# Designing a minibinder against 6-carboxy-5,6,7,8-tetrahydropterin synthase

The target was 6-carboxy-5,6,7,8-tetrahydropterin synthase from Novosphingobium.

Target sequence: MTKALTGASAILQVAHTGPDGRLHGHTYEVTGWWEGEPCAVEMQARLQSWLEKFDHQSLPPRMSRAEDIGRQCMMALGCTAVDVNRPLERLYARIEP

Starting binder sequence: SKLSPEEKEVRRLIRKVDKAYLRARKRVLKLLRSKDPKVRERAKKLLAKFPDRSLYDFEYDGKELYLIVGGIRINVNNPDKIQ

Structure prediction before any mutation:
Amino acid sequence: MTKALTGASAILQVAHTGPDGRLHGHTYEVTGWWEGEPCAVEMQARLQSWLEKFDHQSLPPRMSRAEDIGRQCMMALGCTAVDVNRPLERLYARIEP
Amino acid sequence: SKLSPEEKEVRRLIRKVDKAYLRARKRVLKLLRSKDPKVRERAKKLLAKFPDRSLYDFEYDGKELYLIVGGIRINVNNPDKIQ
């Protein structure tokens, strides 16, 4: 028996103030995965709309980690899994229930 | 109309880094058309650090703004000084 997950990705550019007092910016590739075979284009639009709330902004330190972004995305959009990646740095975060 | 002055400043800094990234990538792409094969080879290696998507980091210390991509640190206001 196979299981299908529908995936959609979008870019998030955010910043946070580090412990050194400097502003650090990161670009993440955020991917949501959903069961139930929803329309991928619709899910991408929802992901993009949600990410726009945070895009090009400074985030509080408690929300600056990739894992925290992923948990918030999962809760907001009902994803089965979320990837929050910085691929050029080879850094990956995956959130699952 | 909803953005605080701090939020507006962060957006301005990110947009400035976005532009710096695009300018740096354009310069690397131009080097691929060099008549010198050594320059073309270096440009190919450098281009791997500048994908066509804006996948970069930045750092701002209150005075200087740095674009960080592929292990390269570029001062946005002085892009000829690579650190």

All structures and outcomes described here were predicted by computation, and none was measured experimentally.

## 1. G70A

G70A left predicted affinity essentially unchanged. In a binder loop, Gly70 had made no consistent contact, whereas Ala70 hydrogen-bonded through its backbone to target Glu89. Binder Tyr56 meanwhile lost its hydrogen bond to target Gln13, perhaps offsetting the gain. The starting sequence remained the working design.

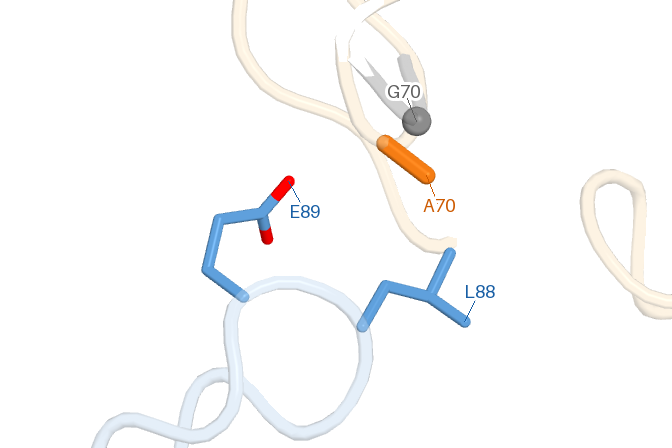
G70A beside target Leu88 and Glu89, with the old side chain in gray, the new in orange and target residues in blue. Only one of the repeated predictions is pictured each time, with dashes for its possible hydrogen bonds; some don't hold up in repeat predictions, and the text doesn't count them.

## 2. V10A/I14V/D57W

V10A/I14V/D57W was computed to be strongly unfavorable. In the binder's first helix, Val10 and Ile14 had rested against target Gln57 and His56, respectively. In its first strand, Asp57 had hydrogen-bonded to target His26 and formed a salt bridge with target Arg86. The variant could not be placed reliably, so reduced packing, lost charge and tryptophan's bulk all remained possible causes.

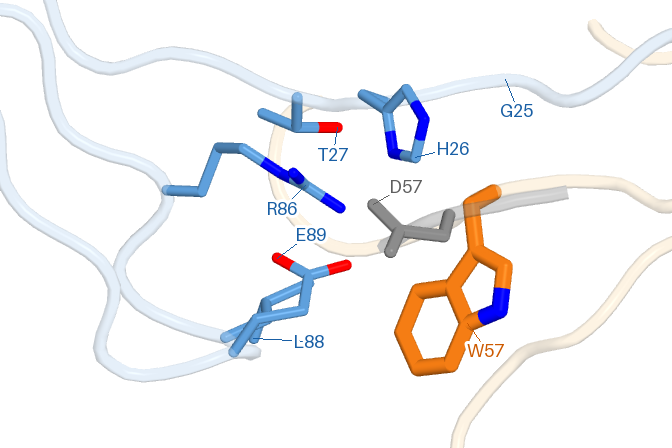
D57W with target His26, Thr27, Arg86 and Glu89.

## 3. E64N

With E64N, computed binding stayed level. Neither glutamate nor asparagine at this binder loop position engaged the target consistently, and the substitution was not kept.

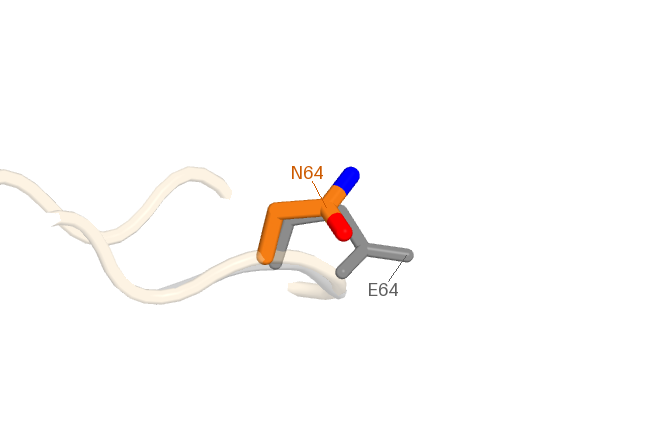
E64N, with no target residue near enough to be drawn.

## 4. D18S/Y56N/F58I

Predicted affinity was much lower for D18S/Y56N/F58I. Binder Asp18, in the first helix, had hydrogen-bonded to target Gln13 and His56, and binder loop residue Tyr56 to target Gln13 and Thr27. In the binder's first strand, Phe58 had covered target Ala15, Leu23 and Gly25. Removing the aromatic rings may have spoiled this fit, but no dependable complex emerged to show it.

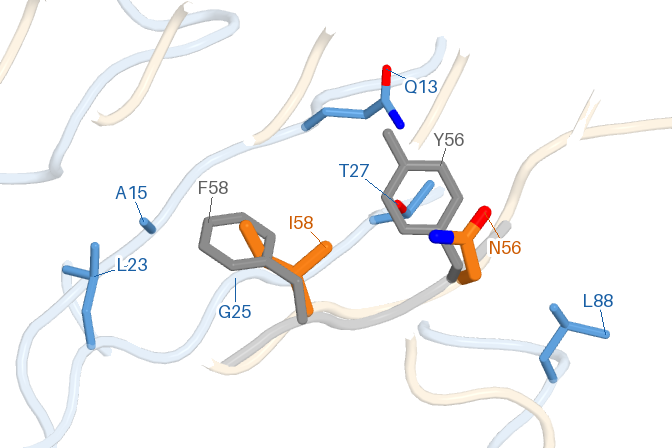
F58I and Y56N near target Gln13, Ala15, Leu23, Gly25 and Thr27.

## 5. E7N/D18R

E7N/D18R made the modelled interaction much stronger. In the binder's first helix, Glu7 had lacked a stable partner, but Asn7 lay against target Gln57 and hydrogen-bonded to the backbone of target Ser58, a role suited to a short, neutral amide. Nearby, binder Lys2 gained contacts with target Glu52 and Gln57, and binder Glu6 a hydrogen bond to target Ser58.

Binder Arg18 gave up the aspartate's hydrogen bonds, and binder Tyr56 lost its bond to target Gln13. Better anchoring at the start of the helix plausibly outweighed these losses, although neither substitution was tested alone. Both entered the working design.

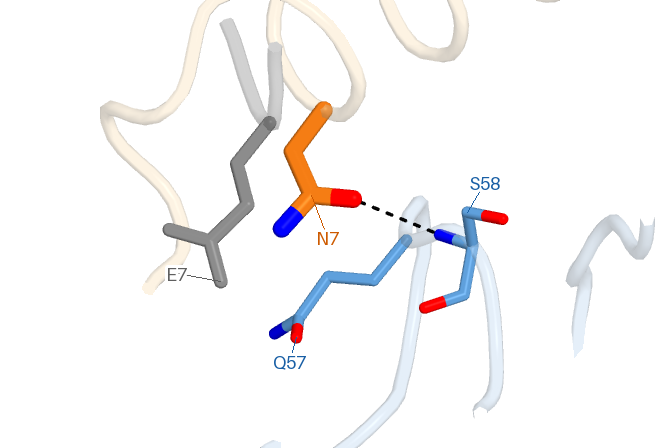
E7N beside target Gln57 and Ser58.

## 6. I68R

I68R was computed to be neutral. Ile68, in the binder's second strand, had only grazed target Glu89. Arginine formed no lasting contact despite its complementary charge, and was not retained.

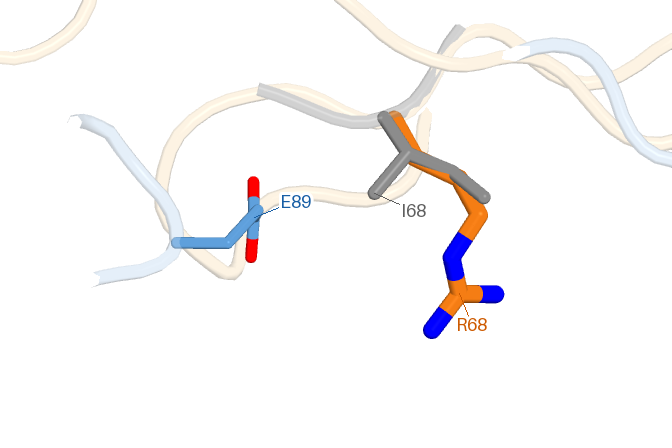
I68R near target Glu89.

## 7. V69T

Computed binding went up with V69T, which joined the working design. Valine and threonine at this position in the binder's second strand both merely brushed target Leu88 and Glu89. A hydroxyl might suit the neighboring carboxylate better than a methyl group, but the contacts did not explain the gain.

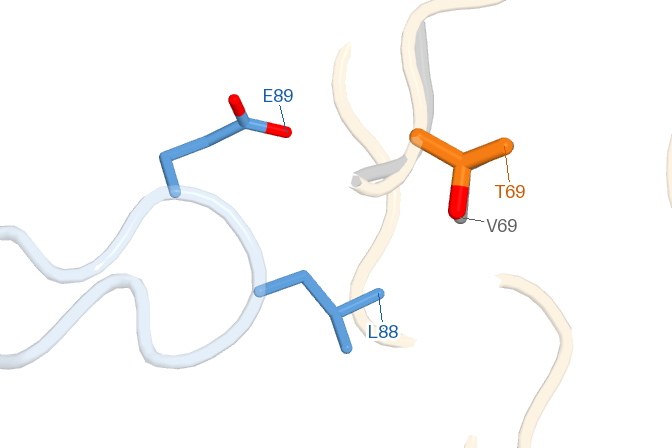
V69T alongside target Leu88 and Glu89.

## 8. N7H/L55Q/G70M

The N7H/L55Q/G70M variant was expected to be a much weaker binder. Binder His7 still met target Gln57 but lacked the asparagine's hydrogen bond to target Ser58. Binder Lys2 and Glu6 also lost their contacts with those residues. In the binder loops, Gln55 leaned on target Thr27 where leucine had met target Pro87 and Leu88, and Met70 exchanged a backbone bond to target Glu89 for packing against Leu88. A loosened helix was one plausible cause.

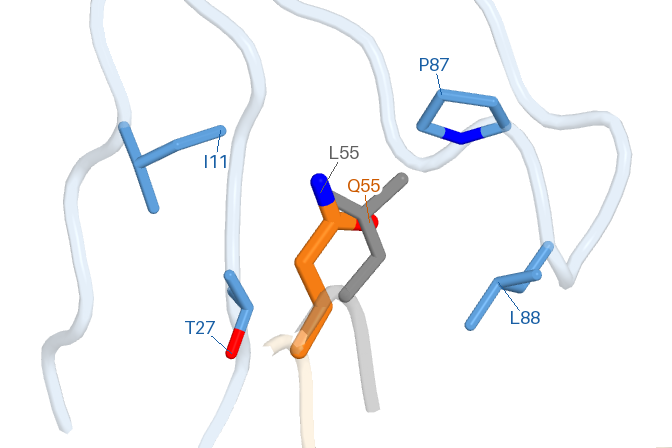
L55Q among target Ile11, Thr27, Pro87 and Leu88.

## 9. K49L/Y56F/I68R

Predicted affinity held steady with K49L/Y56F/I68R, which was not adopted. Binder positions 49, in the second helix, and 68 stayed at the fringe of the interface. Binder Phe56 maintained backbone bonding to target Thr27, suggesting that the tyrosine hydroxyl was dispensable. A new hydrogen bond from binder Arg18 to target His56 brought no net benefit.

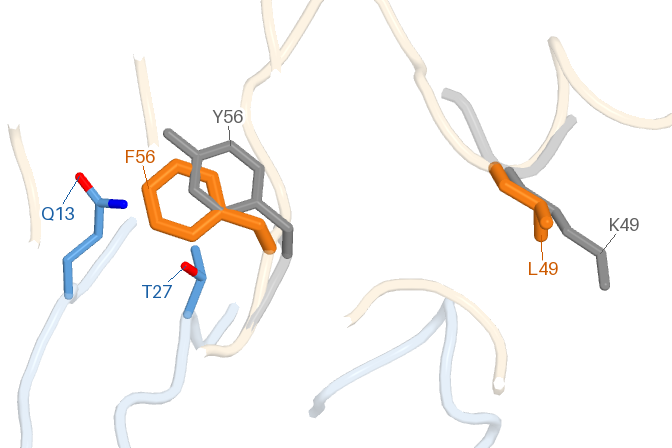
Y56F and K49L, shown with target Gln13 and Thr27.

## 10. D57A/E59P

Computed binding fell sharply with D57A/E59P, and the variant had no reliable placement. Alanine removed the carboxylate through which binder Asp57 had engaged target His26 and Arg86. Binder Glu59 had lain against target His24, and proline, which lacks a backbone amide hydrogen, may have distorted the strand. Either change could have been responsible.

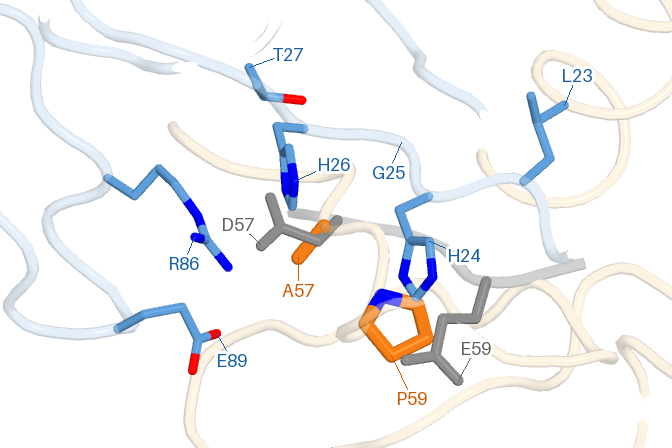
D57A and E59P laid onto the earlier design's pose, near target His24, His26, Thr27 and Arg86.

## 11. L55G/Y56F

L55G/Y56F left the modelled interaction about as strong as before and was set aside. Binder Gly55 gave up the leucine's packing against target Pro87 and Leu88, and a salt bridge between binder Arg53 and target Glu29 disappeared. Binder Phe56 kept the backbone bond to target Thr27, while binder Asp57 gained contact with target Gly25. The leucine therefore seemed inessential here.

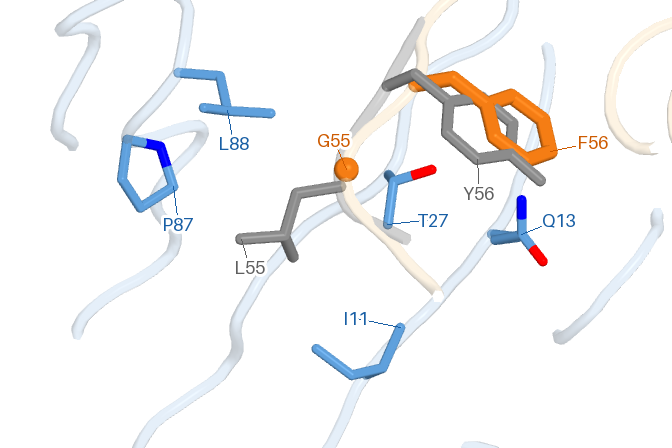
Y56F and L55G near target Gln13, Thr27, Pro87 and Leu88.

## 12. G70A

Tried on the updated working design, G70A was again computed to be neutral. Binder Gly70 already hydrogen-bonded through its backbone to target Glu89, and alanine simply preserved that bond. The working design was unchanged.

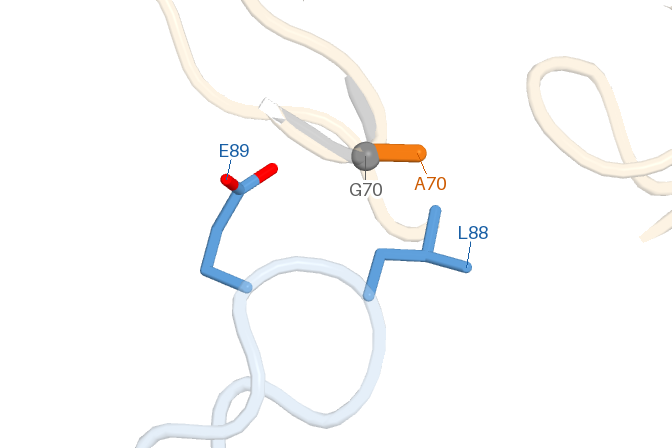
G70A next to target Leu88 and Glu89.

## 13. P51L

P51L lowered predicted affinity. Pro51, in a binder loop, had nestled against target Leu88, whereas leucine found no consistent partner. Added contact between binder Asp57 and target Gly25 did not compensate. The proline ring probably supplied a loop shape that a flexible hydrophobic side chain could not.

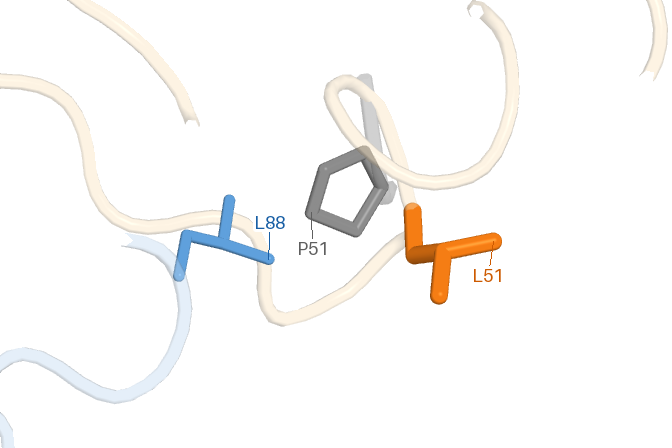
P51L near target Leu88.

## 14. V10T/L13E/F58H

The modelled interaction became much weaker with V10T/L13E/F58H. Binder Val10 had touched target Ala15, Gln57 and Ser58, but threonine retained only Gln57. Binder His58 kept its backbone bond to target Gly25 while losing the packing against target Leu23, a residue that binder position 13 only skimmed before and after. All three substitutions made nonpolar side chains more polar, which probably suited this patch poorly.

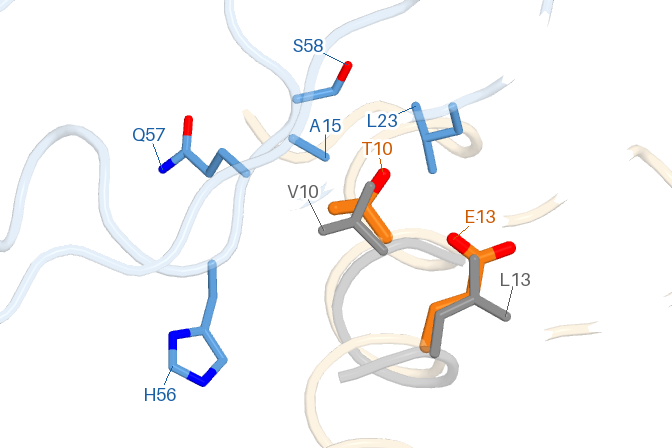
V10T and L13E with target Ala15, Leu23, Gln57 and Ser58.

## 15. Y56Q/Y60W/G70A

Y56Q/Y60W/G70A was computed to be favorable and was carried into the working design. In the binder's first strand, Trp60 preserved the tyrosine's backbone bond to target Leu23 and added packing against that residue. Binder Gln56 retained the backbone bond to target Thr27. Binder Ala70 kept its bond to target Glu89 and now touched target Leu88, which binder Leu55 left for target Gln13 and Thr27.

Because G70A alone had been neutral, the broad indole against a leucine was an attractive explanation, but its contribution was not isolated.

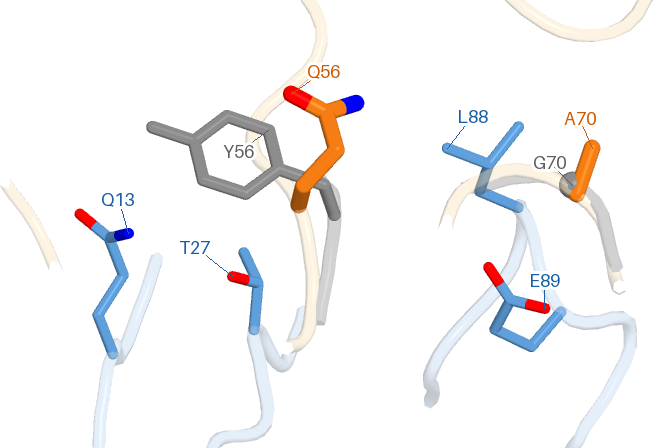
Y56Q and G70A with target Gln13, Thr27, Leu88 and Glu89.

## 16. V10A

With V10A, predicted affinity was far lower. Binder Val10 had fitted among target Ala15, His56, Gln57 and Ser58, and alanine no longer reached Ala15 or His56. Binder Glu6 also let go of target Ser58. The branched side chain apparently filled a space that helped seat the helix.

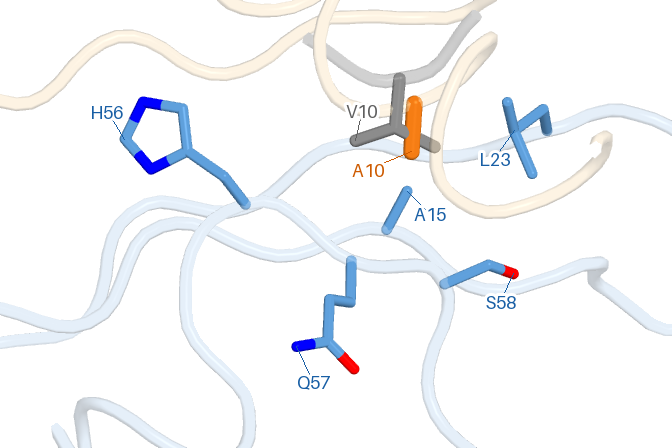
V10A among target Ala15, His56, Gln57 and Ser58.

## 17. L55G/D57T/E59Y

L55G/D57T/E59Y was expected to give a far weaker binder. Binder Thr57 hydrogen-bonded to target Glu89 in place of the aspartate's network with target Gly25, His26, Thr27 and Arg86. Binder Tyr59 still lay against target Arg22 and His24 but could not form the glutamate's salt bridge to Arg22, and binder Gly55 scarcely reached the target. Since L55G had been tolerated in an earlier setting, the lost carboxylates were the likelier cause.

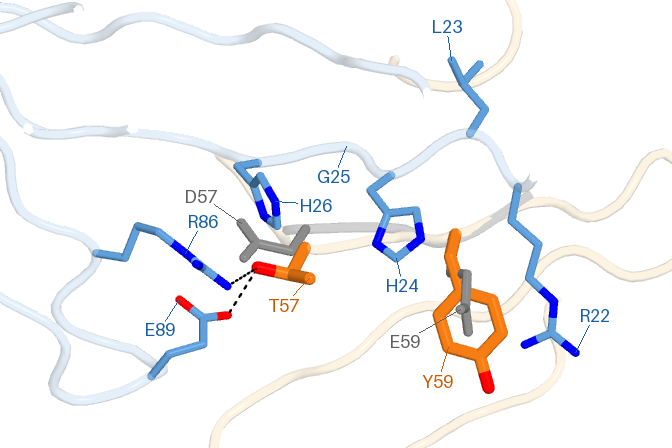
D57T and E59Y near target Arg22, His24, His26, Arg86 and Glu89.

## 18. E59L/D61N

Computed binding went down with E59L/D61N. Binder Leu59 preserved packing against target Arg22 and His24 but lost the salt bridge, while binder loop residue Asn61 touched Arg22 as aspartate had. Removing negative charge beside this arginine probably accounted for the decline, though the substitutions were not separated.

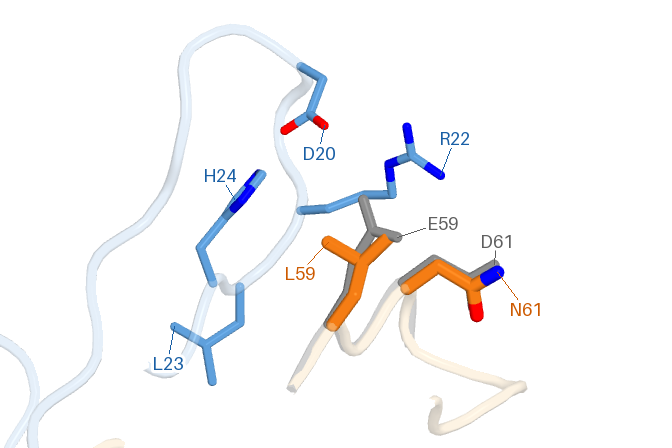
E59L and D61N beside target Asp20, Arg22 and His24.

## 19. F58L

F58L was computed to be highly unfavorable. Binder Leu58 retained the backbone bond and packing with target Gly25 but, like histidine earlier, lost contact with target Leu23. Hydrophobicity alone thus appeared insufficient without the reach of the phenyl ring.

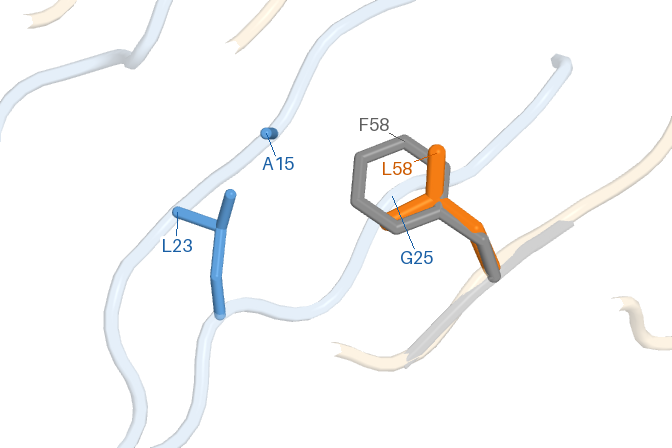
F58L with target Ala15, Leu23 and Gly25.

## The final design and what the target wants

The best design was variant 15, carrying E7N/D18R/Y56Q/Y60W/V69T/G70A. Its predicted affinity was much higher than that of the starting binder, and its interface was modelled with confidence.

Final binder sequence: SKLSPENKEVRRLIRKVRKAYLRARKRVLKLLRSKDPKVRERAKKLLAKFPDRSLQDFEWDGKELYLITAGIRINVNNPDKIQ

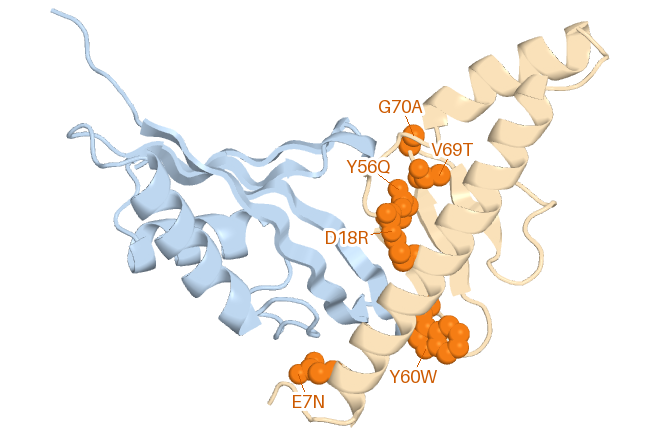
The whole final complex, with the target in pale blue, the binder in pale orange and side chains that differ from the start as orange spheres.

The predictions favored a binder strand and adjoining loop that bonded through the backbone to target Leu23, Gly25 and Thr27. On that strand, they favored phenylalanine at binder position 58 to reach target Leu23, and carboxylates at 57 and 59 to face target Arg86 and Arg22. Tryptophan at binder position 60 added packing, although support for it and for the carboxylates came only from combined substitutions.

In the binder's first helix, they favored valine at 10 and probably asparagine at 7, seated against the target loop from His56 to Ser58. Near target Leu88, they preferred binder Pro51 and, for unclear reasons, Thr69. Binder positions 49, 55, 56, 64 and 68 tolerated at least some change.

The clearest changes to avoid in the binder were shrinking Val10 and replacing Phe58 or Pro51 with leucine. Variants that removed the strand's negative charges or made its hydrophobic neighbors polar were also predicted to bind more weakly.